# Designing a minibinder for a Bacillales spore coat protein

Target sequence: MSSNKEESEHVLCGALVELKSFQDLLKDSPTKYFGNLLAKIVGTDTIPFFLITKTGDLLSLIDTDECFETNYFRVESIDREKCCTTISLLRPLDIEGNLCNSLCDVVRLEKSPTCKVVDLSSVCAIQPLDTKLLTRKIIIEPKW

Starting binder sequence: GKEIMLQLLNDAIKIAKKGLSKKDAKYYEKRIKKVMKKVRKDSDDPEIIQEMMDLIKESVLYSRDKFIERKLGIKPGQPLHLN

Modelled complex:
Amino acid sequence: MSSNKEESEHVLCGALVELKSFQDLLKDSPTKYFGNLLAKIVGTDTIPFFLITKTGDLLSLIDTDECFETNYFRVESIDREKCCTTISLLRPLDIEGNLCNSLCDVVRLEKSPTCKVVDLSSVCAIQPLDTKLLTRKIIIEPKW
Amino acid sequence: GKEIMLQLLNDAIKIAKKGLSKKDAKYYEKRIKKVMKKVRKDSDDPEIIQEMMDLIKESVLYSRDKFIERKLGIKPGQPLHLN
């Protein structure tokens, strides 16, 4: 029986779909020209998350064009049939506004235009970030 | 605008119903509807606007954490491990 791998990918895909669905409630409708007003009041339109690889490490992705590395991701789209997930990379910033790699120094996550398609077969866990741990010091600004 | 403020408050109710238990969603819905009444009466009062913004932020962030906990079966900040 090979269903355990397929069940694990379905669970992870389902978790990402749920995160996406909540993020979508913060988006403006297509008819609103002043987008992200709800997200601006809340201070975020993103549920940031880590992905944990089968070796137990946090997945780290690099944007060579903008020269940053990050463990922080936002779900952008999911193909439920193929369980292919597109994520965007979030810039981890310290209190001075500089890119940083230390979890203890991160006070803000900033959206980037960089998207990657993630191979979920190499992932064993998803870790959505705690609002209380991050919200006092971390503001995820909507674009605009 | 008054109509934008009422729409934001309605969005907060929708998010609360998505993320919270029936009991907690009713609690926030009642609080949000009280603010909606204040907005209908005087949408330009800065204290009412601030009350609205604070309640929306509180309700949406709490709903987010509870949505993660309830739908994914994990505490926020904990990994969802695959079997």
């Amino acid at each position: 029986m090979s269903s355990n791998k397929e069940e694990s990918e379905h669970v992870l895909c389902g978790a990402l779909v749920e995160l996406k669905s909540f993020q979508d409630l913060l988006k403006d409708s297509p008819t609103k020209y002043f987008g992200n007003l709800l997200a601006k009041i809340v201070g975020t339109d993103t549920i940031p998350f880590f992905l944990i690889t089968k070796t137990g490490d946090l997945l780290s992705l690099i944007d060579t064009d903008e020269c940053f590395e990050t463990n922080y991701f936002r779900v952008e789209s999911i193909d439920r049939e193929k369980c292919c997930t597109t994520i965007s990379l979030l810039r981890p910033l310290d209190i001075e506004g500089n890119l940083c790699n230390s979890l203890c120094d991160v006070v803000r996550l900033e959206k980037s235009p960089t998207c990657k398609v993630v191979d979920l077969s190499s992932v064993c866990a998803i870790q959505p970030l705690d609002t209380k741990l991050l919200t006092r010091k971390i503001i995820i600004e909507p674009k605009w | 605008g008054k109509e934008i403020m009422l729409q934001l408050l309605n969005d907060a109710i929708k998010i609360a119903k998505k993320g919270l238990s029936k009991k907690d969603a009713k609690y926030y819905e009642k609080r949000i509807k009280k603010v909606m009444k204040k907005v209908r009466k005087d949408s330009d009062d800065p204290e009412i606007i601030q009350e609205m913004m604070d309640l929306i932020k509180e309700s949406v962030l709490y709903s987010r954490d509870k949505f993660i906990e309830r739908k994914l079966g994990i505490k926020p900040g904990q990994p969802l491990h695959l079997n």

All structures and binding effects here are model predictions, and experiments might show something different.

## Mutant 1

Say whether the binder replacements Asp11 to Leu, Phe67 to Val and Gly77 to Thr together raise predicted binding.

Result: They don't; they lower it sharply, so the starting binder remains the best design so far. The mutant has no reliable pose. Originally, Phe67 in helix 3 rests against target Glu18 and Phe22, and the backbone of loop residue Gly77 hydrogen-bonds to target Gln127 and Pro128. Valine's shorter reach or threonine's stiffer backbone could be responsible.

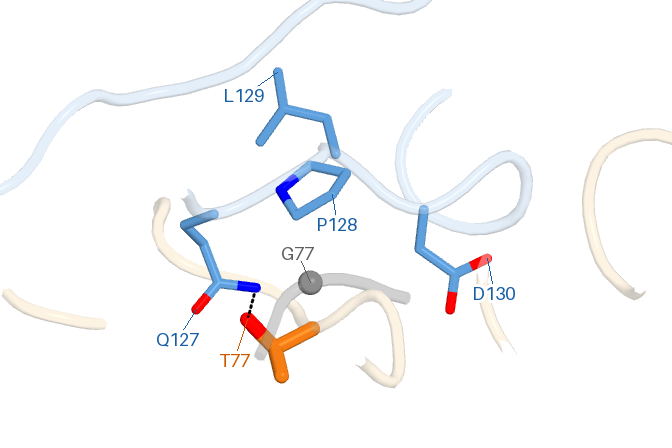
Gly77 to Thr near target Gln127 and Pro128, with the old side chain gray, the new one orange and target residues blue. The close-ups each come from a single predicted structure, whose polar contacts are dashed; the text goes by what most predictions agree on, which may be fewer bonds.

## Mutant 2

Should I expect binder Gln7 to Asp and Pro79 to Leu to boost binding?

Result: No, expect essentially no change, and neither is kept. Leucine meets target Ile52 and Gln127 just as proline does, while Asp7 only grazes the target.

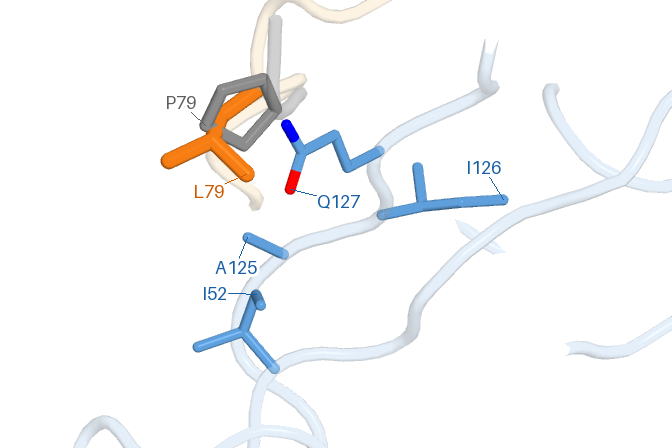
Pro79 to Leu beside target Ile52 and Gln127.

## Mutant 3

Are binder Asp11 to Lys, Leu61 to Ser and Gln78 to Tyr bad news for predicted binding?

Result: No, neither good nor bad, and none is kept. Lys11 in helix 1 gains a salt bridge with target Asp28, but Ser61 gives up most of leucine's packing on target Val42 and Thr131, and Tyr78 finds no stable partner. The pose shifts and the binder's loop loses hydrogen bonds, so gains and losses may cancel.

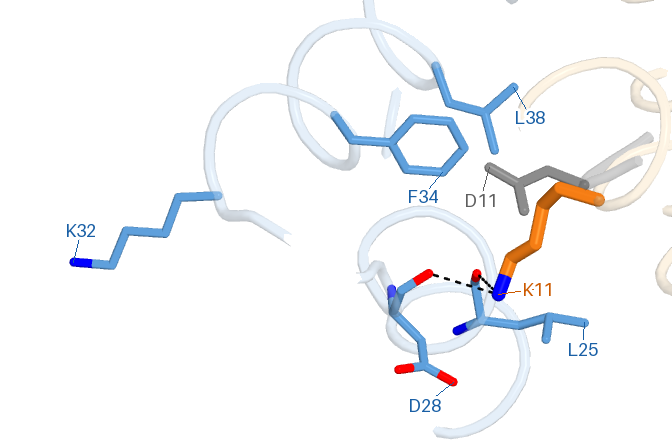
Asp11 to Lys near target Leu25, Asp28 and Leu38.

## Mutant 4

Say whether binder Lys18 to Glu, Leu61 to Met and Lys71 to Ala raise predicted binding.

Result: They don't; they lower it and are discarded. Binder position 18 still touches target Leu25, Met61 retains target Val42 and Thr131, and Ala71 sits against target Glu18. These contacts leave the decline unexplained.

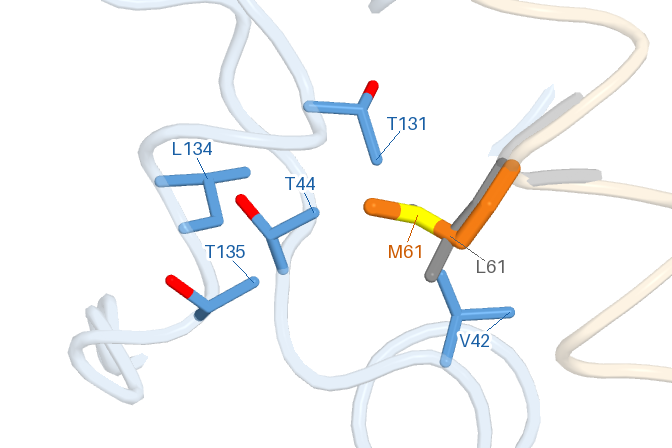
Leu61 to Met beside target Val42 and Thr131.

## Mutant 5

Should I expect binder Ser63 to Leu and Arg64 to Phe to boost binding?

Result: No, expect a steep decline; both are rejected. No dependable pose emerges. Arg64 in helix 3 lies against target Phe22 and Ile47 and hydrogen-bonds to the target's Leu129 backbone. A rigid ring there, beside an enlarged residue 63, may crowd the site.

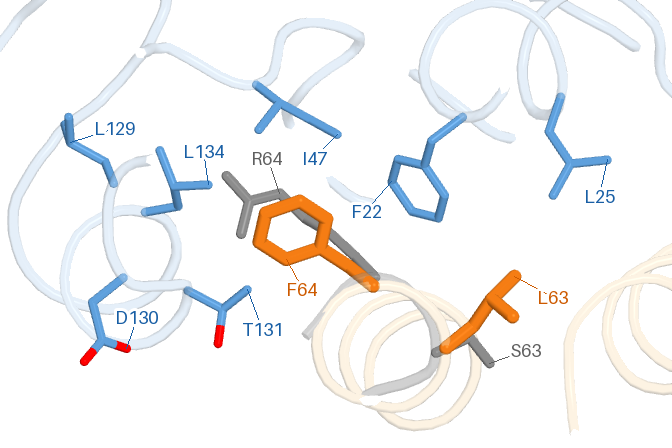
Arg64 to Phe and Ser63 to Leu near target Phe22, Ile47 and Leu129.

## Mutant 6

Are binder Asp11 to Trp and Leu61 to Phe bad news for predicted binding?

Result: Yes, they are bad news and are dropped. Trp11 reaches target Leu26, Ser29, Pro30 and Val42, and Phe61 keeps leucine's partners. However, binder Leu8, Lys57 and Arg64 each lose a hydrophobic partner, suggesting that the added bulk disturbs neighboring packing.

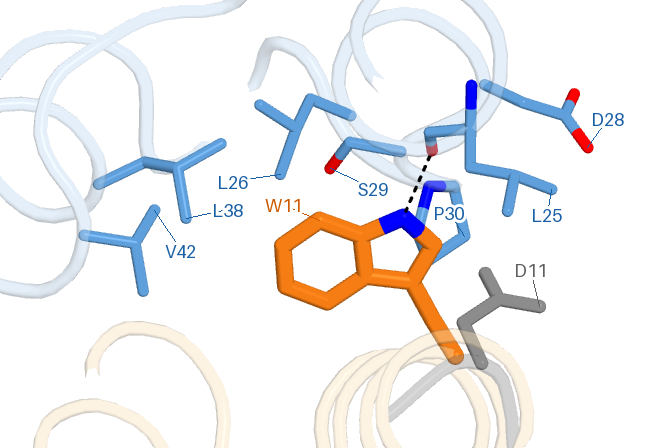
Asp11 to Trp among target Leu26, Ser29, Pro30 and Val42.

## Mutant 7

Say whether binder Arg64 to Met raises predicted binding.

Result: It does, and this mutant becomes the best design so far. Methionine gives up the hydrogen bond to target Leu129 but keeps target Phe22 and Ile47 and adds Thr44 and Thr131. A flexible, uncharged chain probably suits this largely nonpolar patch better than a charge that is costly to bury.

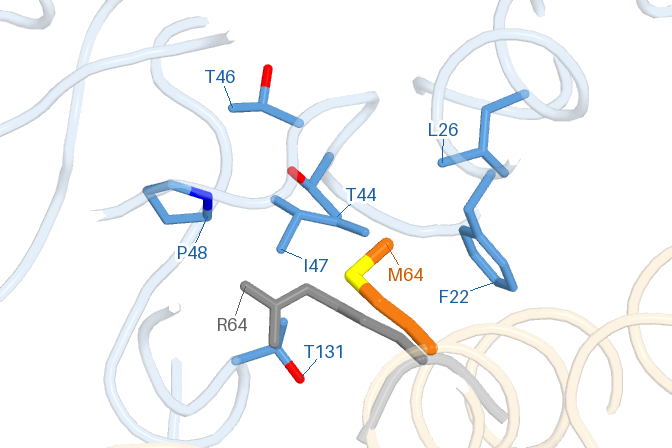
Arg64 to Met among target Phe22, Thr44, Ile47 and Thr131.

## Mutant 8

Should I expect binder Gln7 to Asn and Leu8 to Trp to boost binding?

Result: No, expect a large decline; neither is kept. In helix 1, Asn7 loses glutamine's contact with target Pro30. Trp8 retains target Leu37 and Ile41 but loses Thr31 and Leu38, so its broad ring may fit less snugly than leucine.

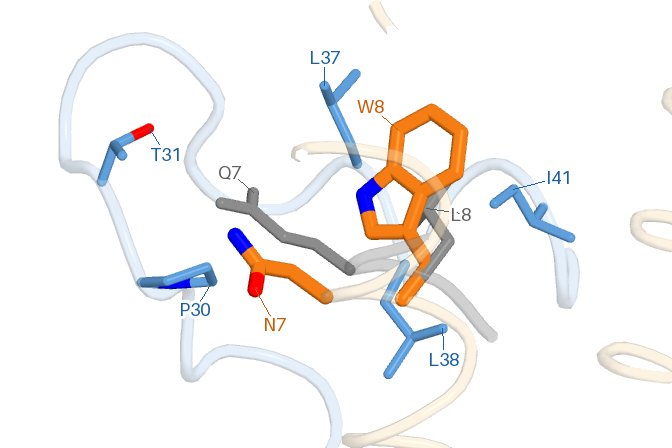
Leu8 to Trp and Gln7 to Asn near target Pro30, Leu37, Leu38 and Ile41.

## Mutant 9

Are binder Lys57 to Ile and Gln78 to Trp bad news for predicted binding?

Result: Yes, very bad news, and both are discarded. Position 57 in helix 3 switches from target Val42 to Ile41, while Trp78 makes no lasting contact. The pose moves, separating binder Ile56 from target Ile41 and binder Gly77 and Pro79 from target Gln127, which may explain the loss.

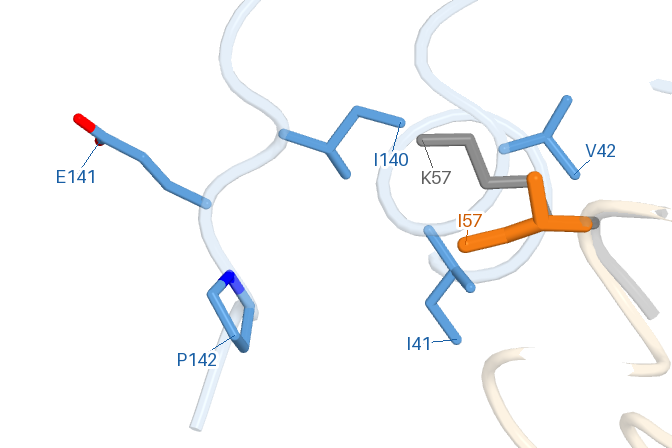
Lys57 to Ile beside target Ile41 and Val42.

## Mutant 10

Say whether binder Met5 to Gln and Leu82 to Ala raise predicted binding.

Result: They do, and both join Met64 in the best design so far. Position 5 has no consistent target contact either way. Ala82, near the binder's C-terminus, keeps target Ser8, Leu12 and the backbone hydrogen bond with Cys124, while losing target Val11. A large side chain seems unnecessary here, but the contacts don't explain the gain.

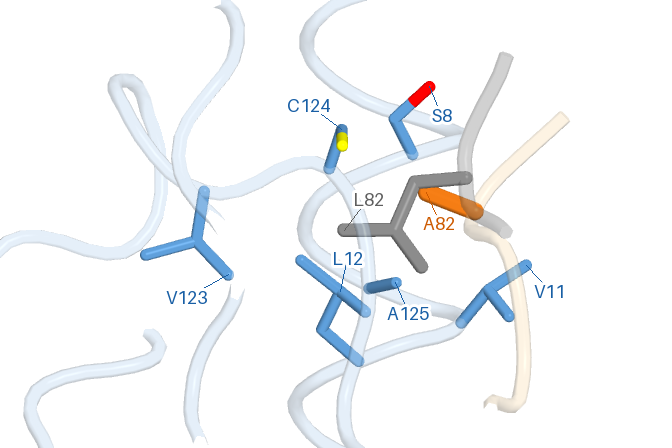
Leu82 to Ala near target Ser8, Val11, Leu12 and Cys124.

## Mutant 11

Should I expect binder Met64 to Leu and Leu72 to Ala to boost binding?

Result: No, expect a sharp decline; both are rejected. Leu64 keeps target Phe22 and Ile47 and also touches Thr131, whereas Ala72 in helix 3 no longer reaches target Ala15 and Glu18. That lost packing is a plausible cause, though leucine's branching at 64 could also matter.

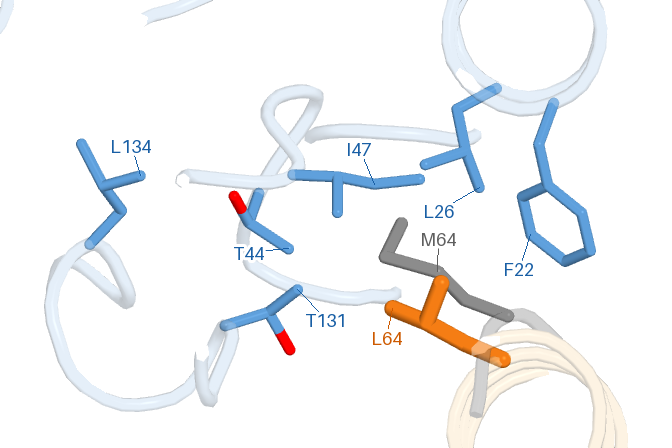
Met64 to Leu among target Phe22, Ile47 and Thr131.

## Mutant 12

Are binder Ile56 to Leu, Val60 to Thr and Leu80 to Phe bad news for predicted binding?

Result: Yes, they are bad news and are dropped. Leu56 adds target Leu38, and Phe80 adds target Val11 and Ala15 while keeping its backbone bond to Ile126. Thr60, however, brings a polar hydroxyl to the nonpolar target Val42, which might outweigh the extra packing.

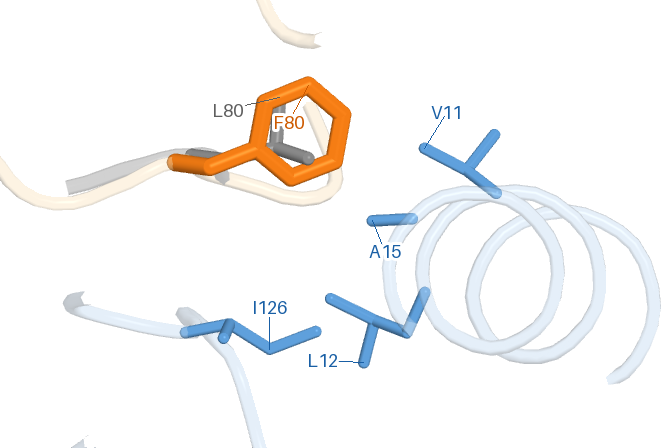
Leu80 to Phe near target Val11, Ala15 and Ile126.

## Mutant 13

Say whether binder Met64 to His and Leu72 to Ser raise predicted binding.

Result: They don't; they lower it greatly and are discarded. The model finds no convincing pose. Both put polar groups where nonpolar chains lie, against target Phe22 and Ile47 for position 64 and target Ala15 and Glu18 for position 72, so either could be responsible.

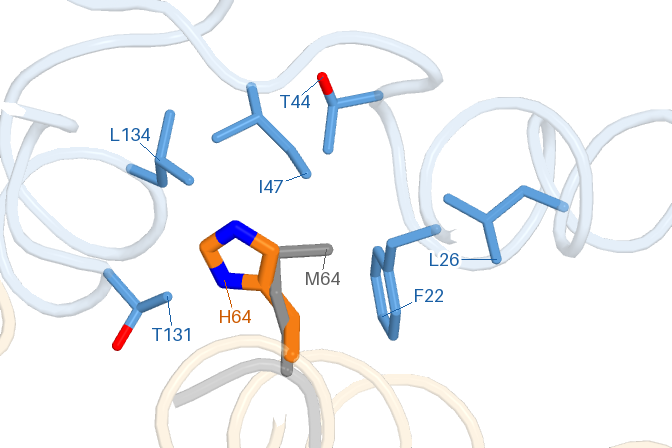
Met64 to His near target Phe22 and Ile47.

## Mutant 14

Should I expect binder Ile56 to Leu, Phe67 to Lys and Gly77 to His to boost binding?

Result: No, expect a major decline; none is kept. Leu56 again adds target Leu38, but Lys67 loses target Glu18 despite their opposite charges. His77 touches target Leu129 and Asp130 and forfeits the backbone bond to Gln127. As in mutant 1, removing the ring or the glycine may be costly.

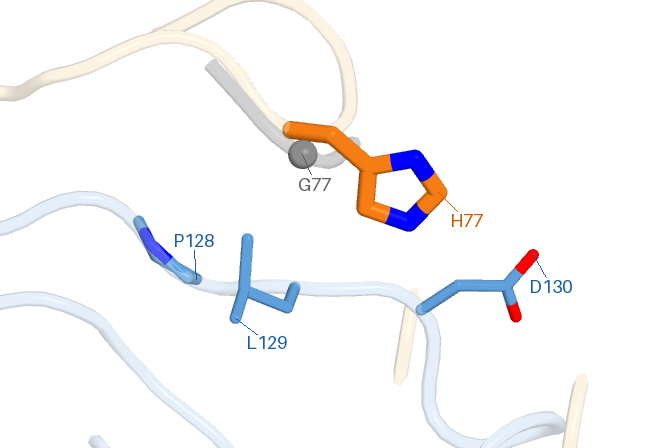
Gly77 to His beside target Pro128, Leu129 and Asp130.

## Mutant 15

Is binder Ile68 to Thr bad news for predicted binding?

Result: Yes, very bad news, so isoleucine stays. From helix 3, Ile68 spans target Ile47 and Pro128, while threonine reaches only Pro128. Since this is the sole replacement, the position matters, probably because it needs enough nonpolar bulk to cover both.

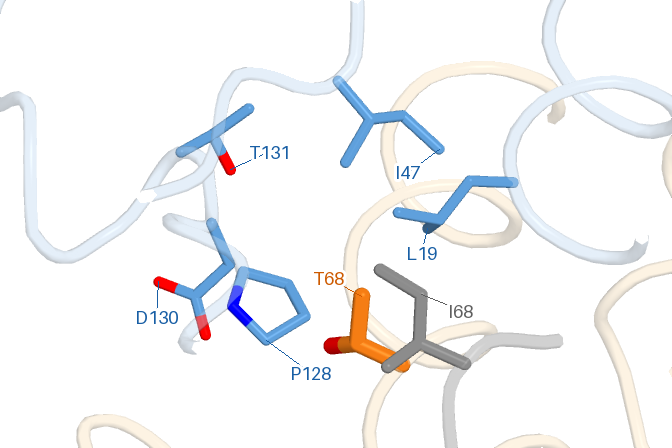
Ile68 to Thr near target Ile47 and Pro128.

## Mutant 16

Say whether binder Phe67 to Glu and Leu72 to Phe raise predicted binding.

Result: They don't; they lower it steeply and are rejected. Glu67 still touches target Phe22 but places a negative charge near target Glu18. Phe72 keeps target Ala15 and trades Glu18 for Leu19 and Pro128. Repulsion and the lost ring at 67 may outweigh a new salt bridge between binder Lys71 and target Glu18.

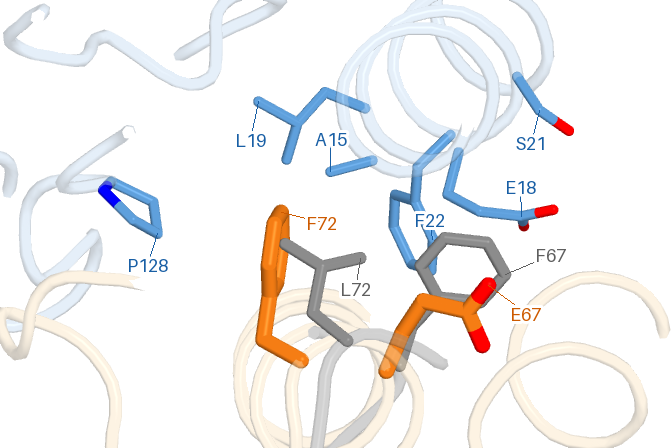
Leu72 to Phe and Phe67 to Glu near target Ala15, Glu18, Leu19 and Phe22.

## Mutant 17

Should I expect binder Ser63 to Thr, Asp65 to Tyr and Pro79 to Val to boost binding?

Result: Yes, a boost is likely, and all three enter the best design so far. Thr63 stays against target Phe22. Tyr65 only brushes target Asp130 but removes a negative charge from its vicinity. Val79 keeps target Gln127 and regains Ile52, and valine suits an extended backbone alongside a strand. Any of these could contribute.

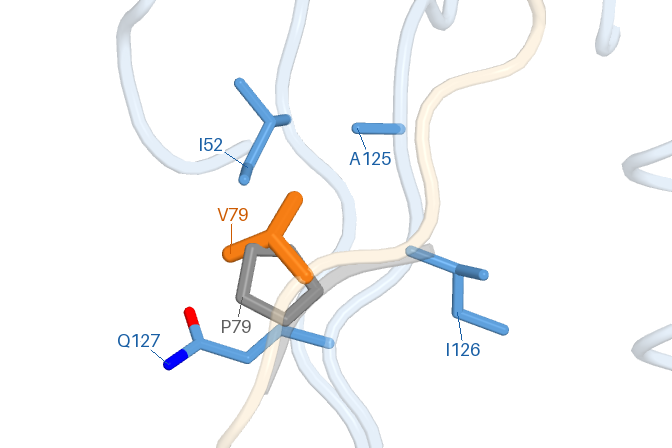
Pro79 to Val beside target Ile52 and Gln127.

## Mutant 18

Are binder Ile4 to Pro, Phe67 to Ser and Pro76 to Leu bad news for predicted binding?

Result: Yes, very bad news, and all are dropped. Pro4 keeps target Phe34 and adds Trp144, though proline can disturb a helix. Leu76 moves from target Asp130 to Pro128. Ser67 loses target Glu18 and Phe22, and binder Ile15 and Thr63 also leave Phe22, so uncovering that ring may be the problem.

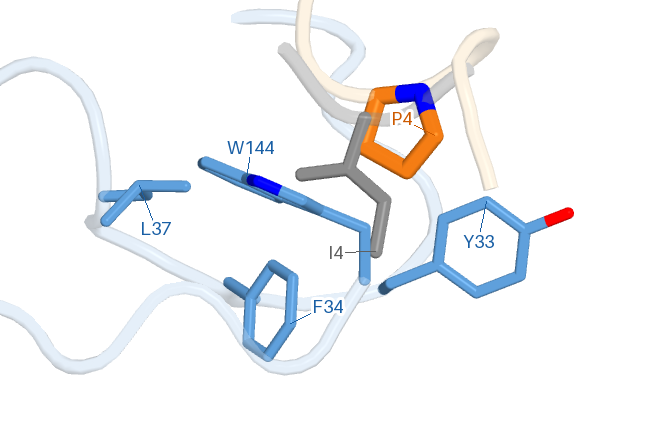
Ile4 to Pro near target Phe34 and Trp144.

## Mutant 19

Say whether binder Asp11 to Asn raises predicted binding.

Result: It doesn't; predicted binding is about flat, and aspartate stays. A hydrogen bond to target Ser29 gives way to one with the target's Asp28 backbone, apparently an even exchange.

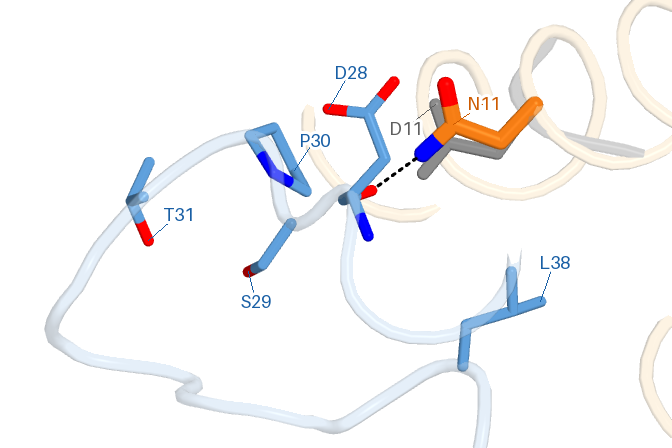
Asp11 to Asn beside target Asp28 and Ser29.

## What the predictions favor

Mutant 17 is the best overall and is predicted to bind far better than the starting binder, with a confidently modelled interface. It carries Met5 to Gln, Ser63 to Thr, Arg64 to Met, Asp65 to Tyr, Pro79 to Val and Leu82 to Ala.

Final sequence: GKEIQLQLLNDAIKIAKKGLSKKDAKYYEKRIKKVMKKVRKDSDDPEIIQEMMDLIKESVLYTMYKFIERKLGIKPGQVLHAN

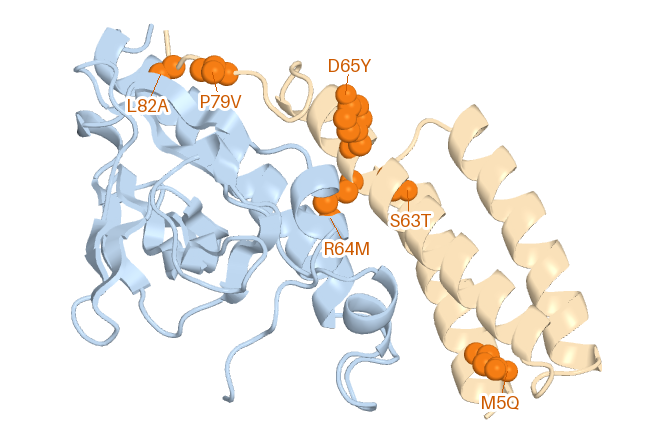
The final complex, with the target pale blue, the binder pale orange and side chains that differ from the start as orange spheres.

The predictions favor nonpolar coverage of target Phe22, Ile47 and Pro128. The clearest evidence is for flexible, uncharged methionine at binder position 64 and hydrophobic isoleucine at 68. Binder Phe67 and Leu72 also look worth keeping: every mutant altering either fares much worse, though always alongside other replacements.

Target Leu37, Leu38, Ile41 and Val42 form another nonpolar patch, covered by binder Leu8, Met53, Ile56, Val60 and Leu61, where moderately sized aliphatic chains appear suitable. The binder's tail holds target residues 124 to 128 through backbone hydrogen bonds from Gly77, Leu80 and Ala82. It accommodates valine at 79 and a small residue at 82, while glycine seems safest at 77. Binder position 11 tolerates either aspartate or asparagine.

The predictions discourage shrinking binder position 68 to a polar residue. More tentatively, they argue against large rings at binder positions 8, 61 and 64, a hydroxyl at 60, and negative charge facing target Glu18 or Asp130.